The target is an Hsp90 cochaperone from Rhabditida, possibly a single domain of it.

Target sequence: MREWTKAKRAYEDALTIDPSNVEAIEGLRNCFRSNDEDPEKARERALEDPEVQAILRDPGMRLLLEQMSQDPGAVREHLQIPDIAAKLLKLREAGIIQMR

Starting binder sequence: SPYFNFNKPVDDLSDSEFSFDFSVKTGMLGYLKQKLEKEDKPEDKRKIREIASELIELAEARGLDKYVEMLKEIKKTLSIKVVEKFLEAVKNN

Co-folded model of the target and the binder:
Amino acid sequence: MREWTKAKRAYEDALTIDPSNVEAIEGLRNCFRSNDEDPEKARERALEDPEVQAILRDPGMRLLLEQMSQDPGAVREHLQIPDIAAKLLKLREAGIIQMR
Amino acid sequence: SPYFNFNKPVDDLSDSEFSFDFSVKTGMLGYLKQKLEKEDKPEDKRKIREIASELIELAEARGLDKYVEMLKEIKKTLSIKVVEKFLEAVKNN
């Protein structure tokens, strides 16, 4: 077992005790950025998250995400709507969308 | 599947990619500001600081010095008023 896998487990255990533990949340995020884990497998695992599934089943979000793929500039004003921004932030945190 | 990856240097972004990335991040900042208005959570403040840092990189790459100054003030203060001032400046321009 790699040392980054043990660190990942420790951060996950801390989130079990305190789900709002910011150090553990940031530690897990860094583990995903720093380890050799296949990004496609991490993305497949994130797609099993019920909250992510609910966002992706939303017809309005599906249309927006499709339009973002075809013409990112055309959807710019929709990105300012707080409900949409919240869902996009969740998808980014889950690794479904990536933006520098 | 709707997967966006601008994993390249900010100087290499096209105008369309830059505009999209900048708009998504300012939208996220506005959402986090609304969350802070309801409840002051350290997690949301850390996200604001992280997003502000990303916006600074974008703004520096395009010579947007006024935005860089405002974003640095956001990172220093984590003030709802400073975030509002920045978002209004972006909307009006």
């Amino acid at each position: 077992m790699r040392e980054w896998t043990k660190a990942k487990r420790a951060y996950e255990d801390a989130l079990t005790i305190d789900p709002s533990n910011v150090e553990a949340i940031e530690g897990l995020r860094n583990c995903f950025r720093s380890n050799d884990e296949d990004p496609e497998k991490a993305r497949e695992r994130a797609l099993e998250d019920p909250e992510v599934q609910a966002i992706l089943r939303d017809p309005g979000m599906r249309l927006l995400l499709e339009q973002m793929s075809q013409d990112p500039g055309a959807v710019r004003e929709h990105l300012q709507i707080p409900d949409i921004a919240a869902k996009l932030l969740k998808l980014r945190e889950a690794g479904i969308i990536q933006m520098r | 599947s709707p997967y966006f990856n601008f994993n390249k240097p900010v100087d290499d972004l096209s105008d369309s990619e830059f505009s999209f990335d900048f708009s998504v991040k300012t939208g996220m900042l506005g959402y986090l500001k609304q969350k802070l208005e309801k409840e002051d959570k350290p997690e949301d403040k850390r996200k604001i600081r992280e997003i502000a840092s990303e916006l600074i990189e974008l703004a520096e790459a395009r010579g947007l010095d006024k935005y860089v100054e405002m974003l640095k003030e956001i990172k220093k203060t984590l003030s709802i008023k400073v975030v509002e001032k920045f978002l209004e400046a972006v909307k009006n321009n």

All structures and binding outcomes here come from computed models of the complex, not from measurements.

Does the Y3R/E54R variant weaken or strengthen the binder's association with the target?

Result: It greatly weakens the predicted association, leaving no reliable pose. In the starting design, the binder's loop residue Tyr3 rests on the target's Ile96 and Ile97, and its Glu54, in helix 2, forms a salt bridge with the target's Arg92. Arginine would bring charge to a greasy patch at the first site and repulsion at the second, so either substitution could be responsible. The starting design remains the baseline.

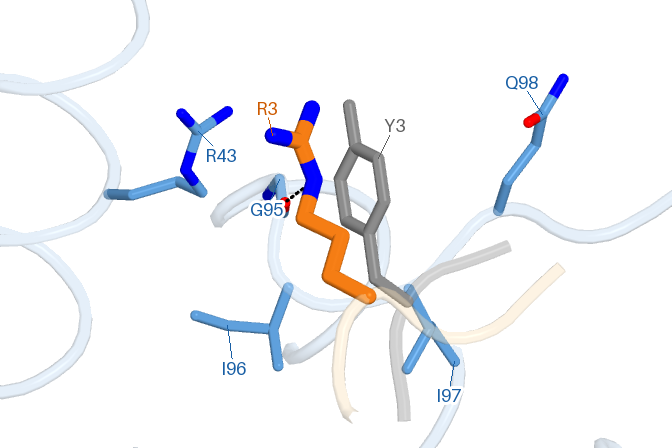
Y3R near the target's Ile96 and Ile97, with the old side chain gray, the new one orange and target residues blue. Dashes in these pictures mark polar contacts in a single prediction; some don't hold up in repeat predictions, and the text doesn't count them.

How does the F4A/M28L variant bind compared with the baseline?

Result: It is predicted to bind far more weakly, and cannot be placed with confidence. The binder's Phe4 lies against the target's Met68 and Ser69, while Met28, in helix 1, reaches the target's Leu88, Leu89 and Arg92. Alanine removes a ring and leucine branches a flexible chain. Either could spoil the packing, and neither is kept.

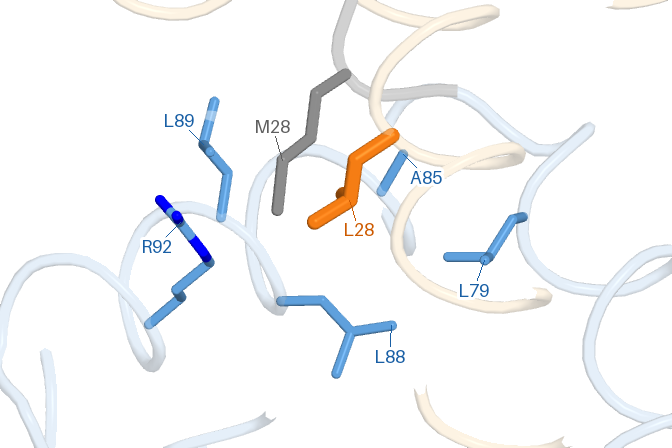
M28L beside the target's Leu88, Leu89 and Arg92.

What is the predicted effect of S23F on binding?

Result: Positive. Both serine and phenylalanine at this helix 1 position touch the target's Arg76, but a ring probably covers the long arginine side chain better. This model lacks the position's backbone hydrogen bond to the target's Gln80. The binder's opening loop trades Asn5's hydrogen bond for backbone bonds from Tyr3 and Lys8 to the target's Gln98 and Arg100, respectively. S23F joins the baseline.

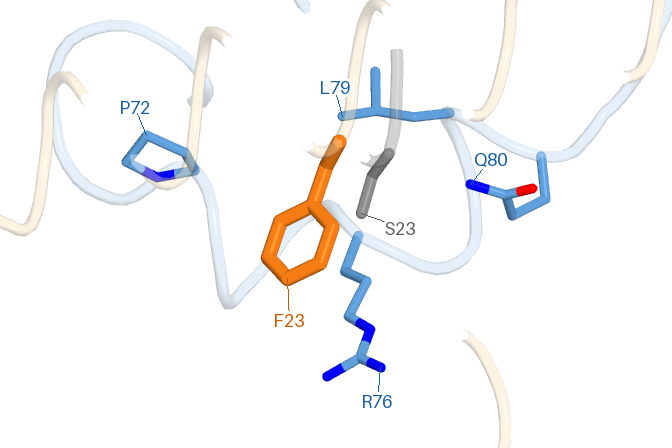
S23F with the target's Arg76, Leu79 and Gln80.

Does V24A/M28I weaken or strengthen the association?

Result: It strengthens it in the model. In helix 1, Ala24 keeps valine's contact with the target's Leu79 but loses Met99. Ile28 holds the target's Leu89 and Met99, giving up methionine's reach to Leu88 and Arg92. The binder's Glu50 gains a salt bridge to that arginine. More compact side chains may seat the helix better, though their contributions cannot be separated. Both are carried forward.

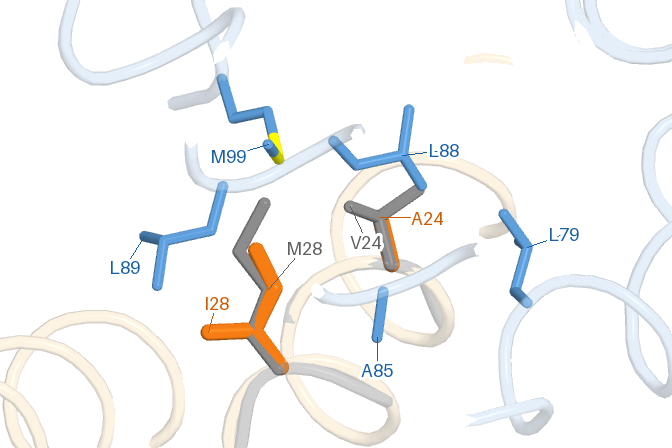
V24A and M28I near the target's Leu79, Leu89 and Met99, with the old binder overlaid on the new pose.

How does the D21F/F23S variant compare with the baseline?

Result: Its predicted binding is much weaker, with no dependable pose. The baseline's Asp21, in helix 1, touches the target's Met99 and Arg100 and hydrogen-bonds to the Arg100 backbone. Phenylalanine cannot make that side-chain bond, and Ser23 removes the helpful ring from the target's Arg76. Both changes may contribute, and both are dropped.

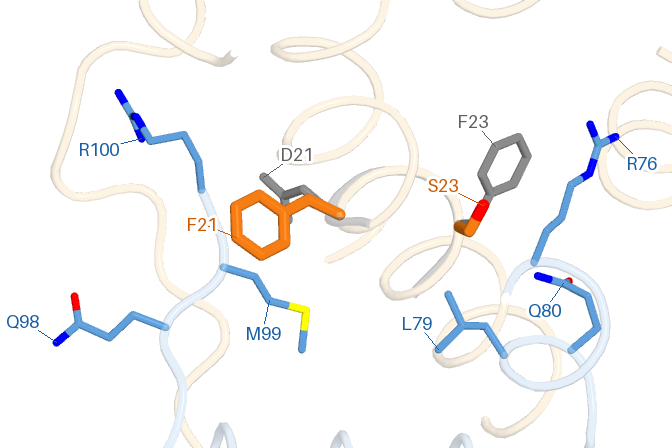
D21F and F23S, overlaid on the earlier pose, near the target's Arg76, Gln80, Met99 and Arg100.

What is the computed effect of K81E on binding?

Result: Neutral. Neither lysine nor glutamate at this helix 4 position makes lasting contact with the target, which probably explains why reversing the charge matters so little. The baseline keeps Lys81.

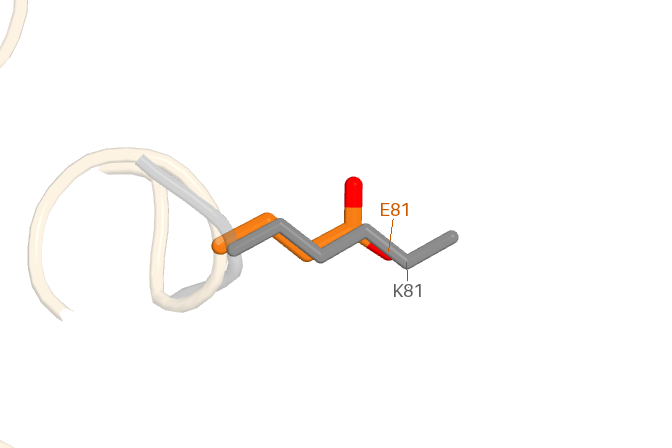
K81E, with no target residue close enough to be drawn.

Does the N93Q variant weaken or strengthen the association?

Result: It is predicted to do neither. Asn93, the binder's last residue, only grazes the target's Arg76, and the longer glutamine finds no steady partner. The binder's Val90 also loses a backbone hydrogen bond to that arginine, at no apparent cost. Asn93 stays.

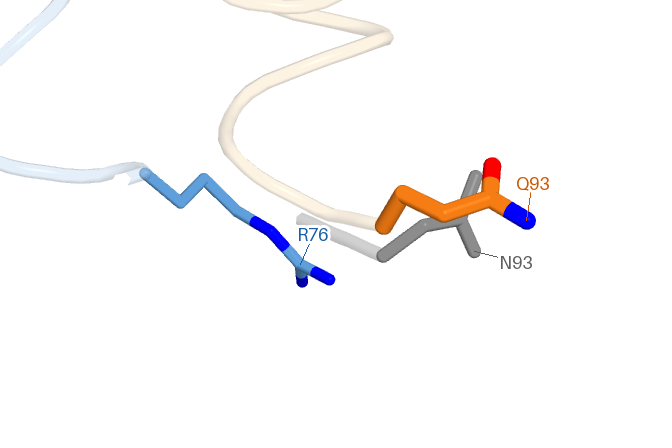
N93Q near the target's Arg76.

How does the E54A variant bind relative to the baseline?

Result: It binds far more weakly in the prediction, and no trustworthy pose emerges. Alanine removes the carboxylate that pairs with the target's Arg92. As a lone substitution, it points to this salt bridge as an anchor, and suggests that losing Glu54 could have been enough to undo Y3R/E54R. Glu54 is retained.

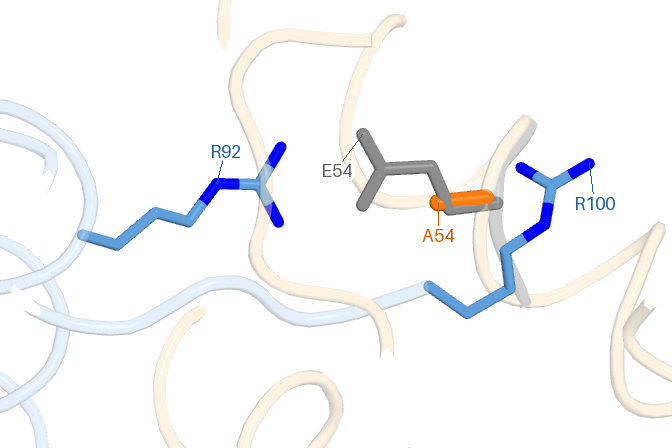
E54A, overlaid on the earlier pose, with the target's Arg92 and Arg100.

How does S16A affect predicted binding?

Result: Neutral. Ser16, in helix 1, sits against the target's Pro72, which alanine merely brushes. Meanwhile the binder's Asn5 settles against the target's Gln98. The serine hydroxyl seems to add little, and the baseline is unchanged.

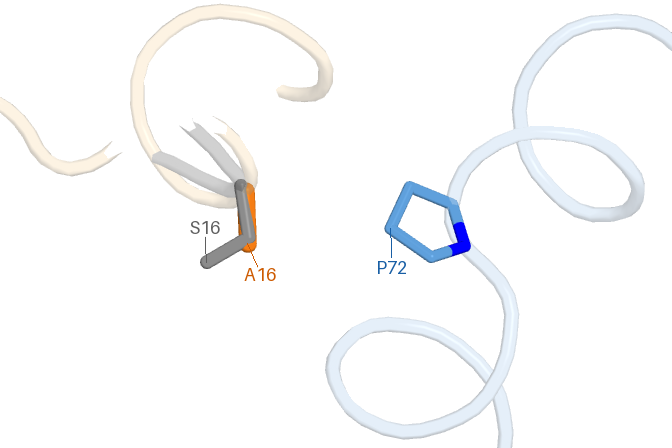
S16A beside the target's Pro72, with the old binder overlaid on the new pose.

Does F4L/N5A weaken or strengthen the association?

Result: Neither, according to the model. The binder's Phe4 packs against the target's Leu65, Met68 and Ile97 and pairs backbones with Gln98, whereas Leu4 only skims Ile97 and Gln98. Ala5 loses asparagine's faint touch on that glutamine. The contacts do not explain why such losses cost so little. Neither substitution is adopted.

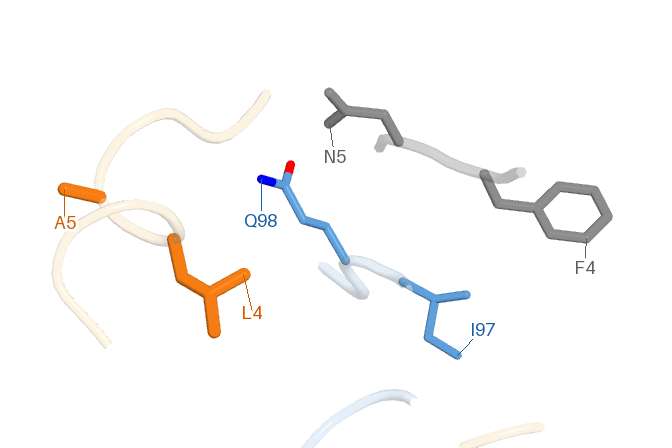
F4L and N5A near the target's Ile97 and Gln98, with the old binder overlaid on the new pose.

How does the F20A variant bind compared with the baseline?

Result: It is predicted to bind much more tightly. Phe20, in helix 1, touches the target's Met68 and Leu79, while Ala20 touches Met68 and Pro72. In the binder's opening loop, Tyr3, Asn5 and Phe6 gain contacts with the target's Ile96, Gln98 and Met99, respectively. The ring may have been crowding the interface, so that a methyl group lets helix and loop settle together. F20A enters the baseline.

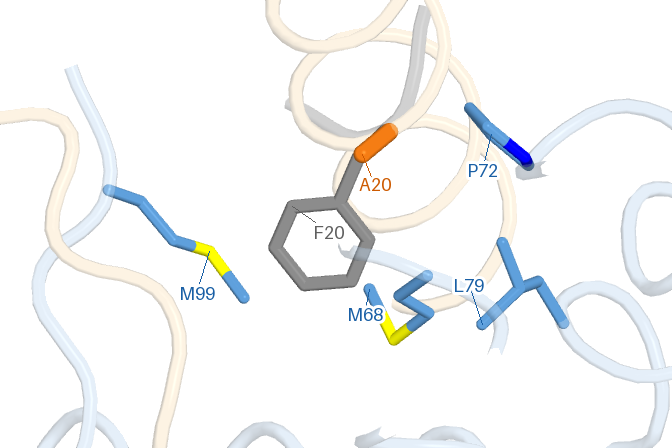
F20A among the target's Met68, Pro72, Leu79 and Met99.

What is the modelled effect of I28V on binding?

Result: Negative. Valine, one carbon smaller, still meets the target's Leu89 but no longer reaches Met99. The salt bridge from the binder's Glu50 to the target's Arg92 also disappears. This hydrophobic site appears to need more reach than valine offers, so Ile28 stays.

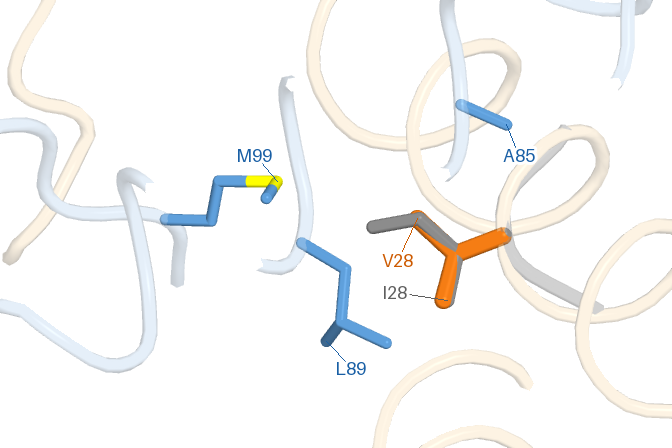
I28V with the target's Ala85, Leu89 and Met99.

Does the K47L variant weaken or strengthen the association?

Result: The prediction shows neither. Lys47, in helix 2, forms a salt bridge with the target's Glu93, whereas leucine makes only glancing contact with Glu93 and Leu89. This ion pair seems dispensable, perhaps because water competes for it. The baseline keeps lysine.

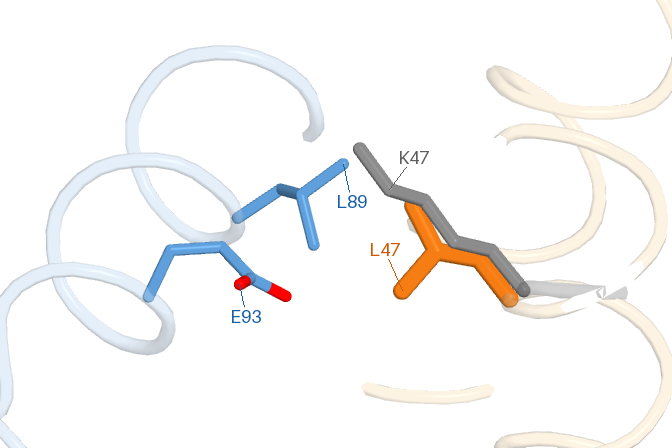
K47L near the target's Leu89 and Glu93.

How does the D21I variant compare with the baseline?

Result: Its predicted binding is about the same. Isoleucine gives up aspartate's packing and hydrogen bond at the target's Arg100 and leans on Met99 instead. The binder's Lys25 shifts its own hydrogen bond from the Arg100 backbone to that of Met99, while Phe6 and Leu13 lose contacts. Gains and losses may roughly cancel, and Asp21 remains.

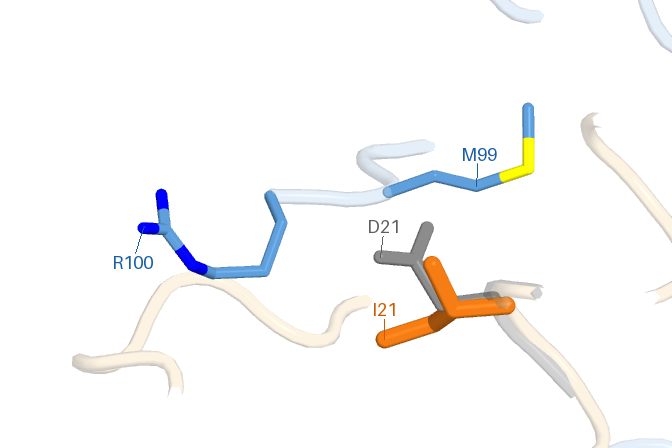
D21I beside the target's Met99 and Arg100.

What does F4L/F23S do to predicted binding?

Result: Negative, and strongly so. Leu4 keeps most of phenylalanine's contacts but loses the target's Leu65. Ser23 keeps the backbone hydrogen bond to the target's Gln80 but touches Leu79 instead of Arg76. The binder's Phe6, Val10 and Leu13 also lose their hold on the target's tail. Since S23F helped alone and F4L was tolerated alongside N5A on an earlier baseline, F23S is the likelier cause, though it is not isolated here. Neither is kept.

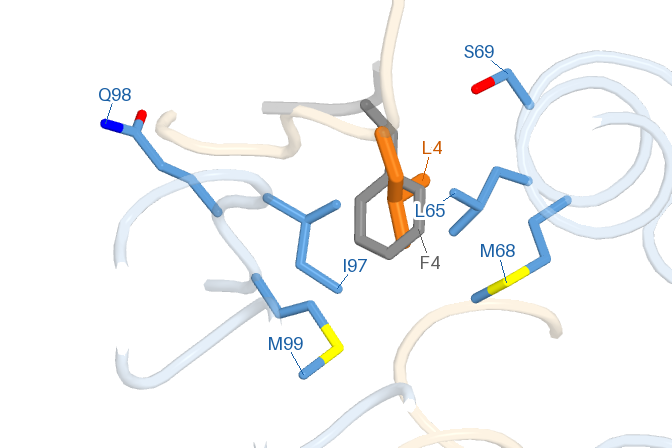
F4L among the target's Leu65, Met68, Ile97 and Met99.

Does Q34M weaken or strengthen the association?

Result: It does neither in the model. Glutamine and methionine are similar in length, and both rest on the target's Pro82 from helix 1. The contact seems indifferent to a polar or nonpolar tip, and Gln34 stays.

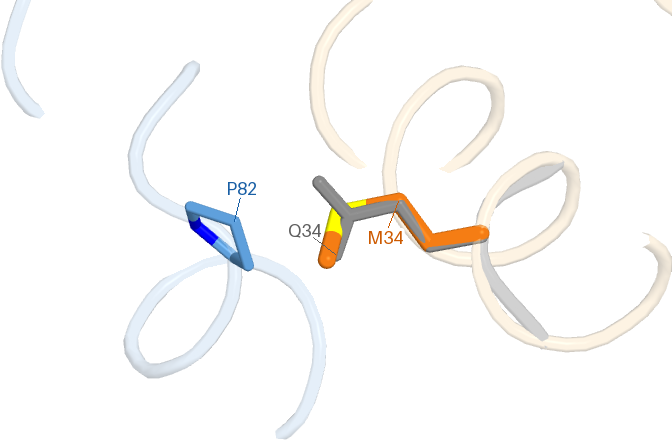
Q34M against the target's Pro82, with the old binder overlaid on the new pose.

The best design overall carries F20A/S23F/V24A/M28I. It has a confidently modelled interface and is predicted to bind far better than the starting design.

Final binder sequence: SPYFNFNKPVDDLSDSEFSADFFAKTGILGYLKQKLEKEDKPEDKRKIREIASELIELAEARGLDKYVEMLKEIKKTLSIKVVEKFLEAVKNN

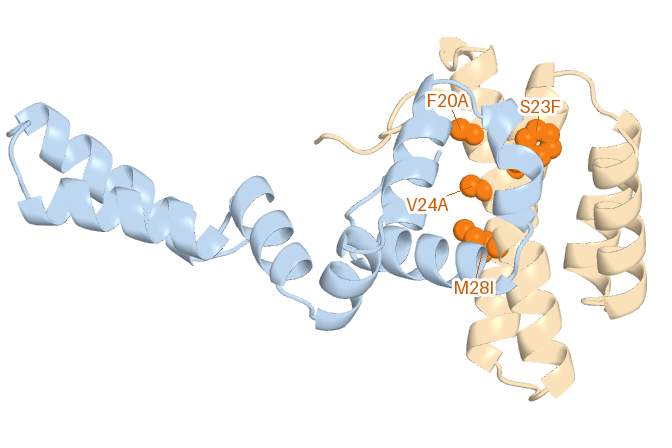
The whole final complex, with the target pale blue, the binder pale orange and the side chains that differ from the start as orange spheres.

What does this target want from a binder?

The predictions favor a helix 1 with well-sized nonpolar side chains: a small alanine at binder position 20 against the target's Met68 and Pro72, an aromatic ring at 23 against Arg76, and isoleucine at 28 against Leu89 and Met99. Alanine suits position 24, though it was tried only together with Ile28. From helix 2, the models favor an acidic side chain at 54 to pair with the target's Arg92.

The binder's opening loop runs along the target's tail, with Tyr3 and Phe4 covering hydrophobic residues, and Phe4 and Phe6 pairing backbones with the target's Gln98. Leucine at 4 was tolerated in one pairing. Binder positions 16, 21, 34, 47, 81 and 93 each accept the single substitution tried there with little predicted change.

The predictions argue against removing or reversing the charge at 54, putting a bulky ring at 20, shrinking 23 back to serine, or shortening 28 to valine.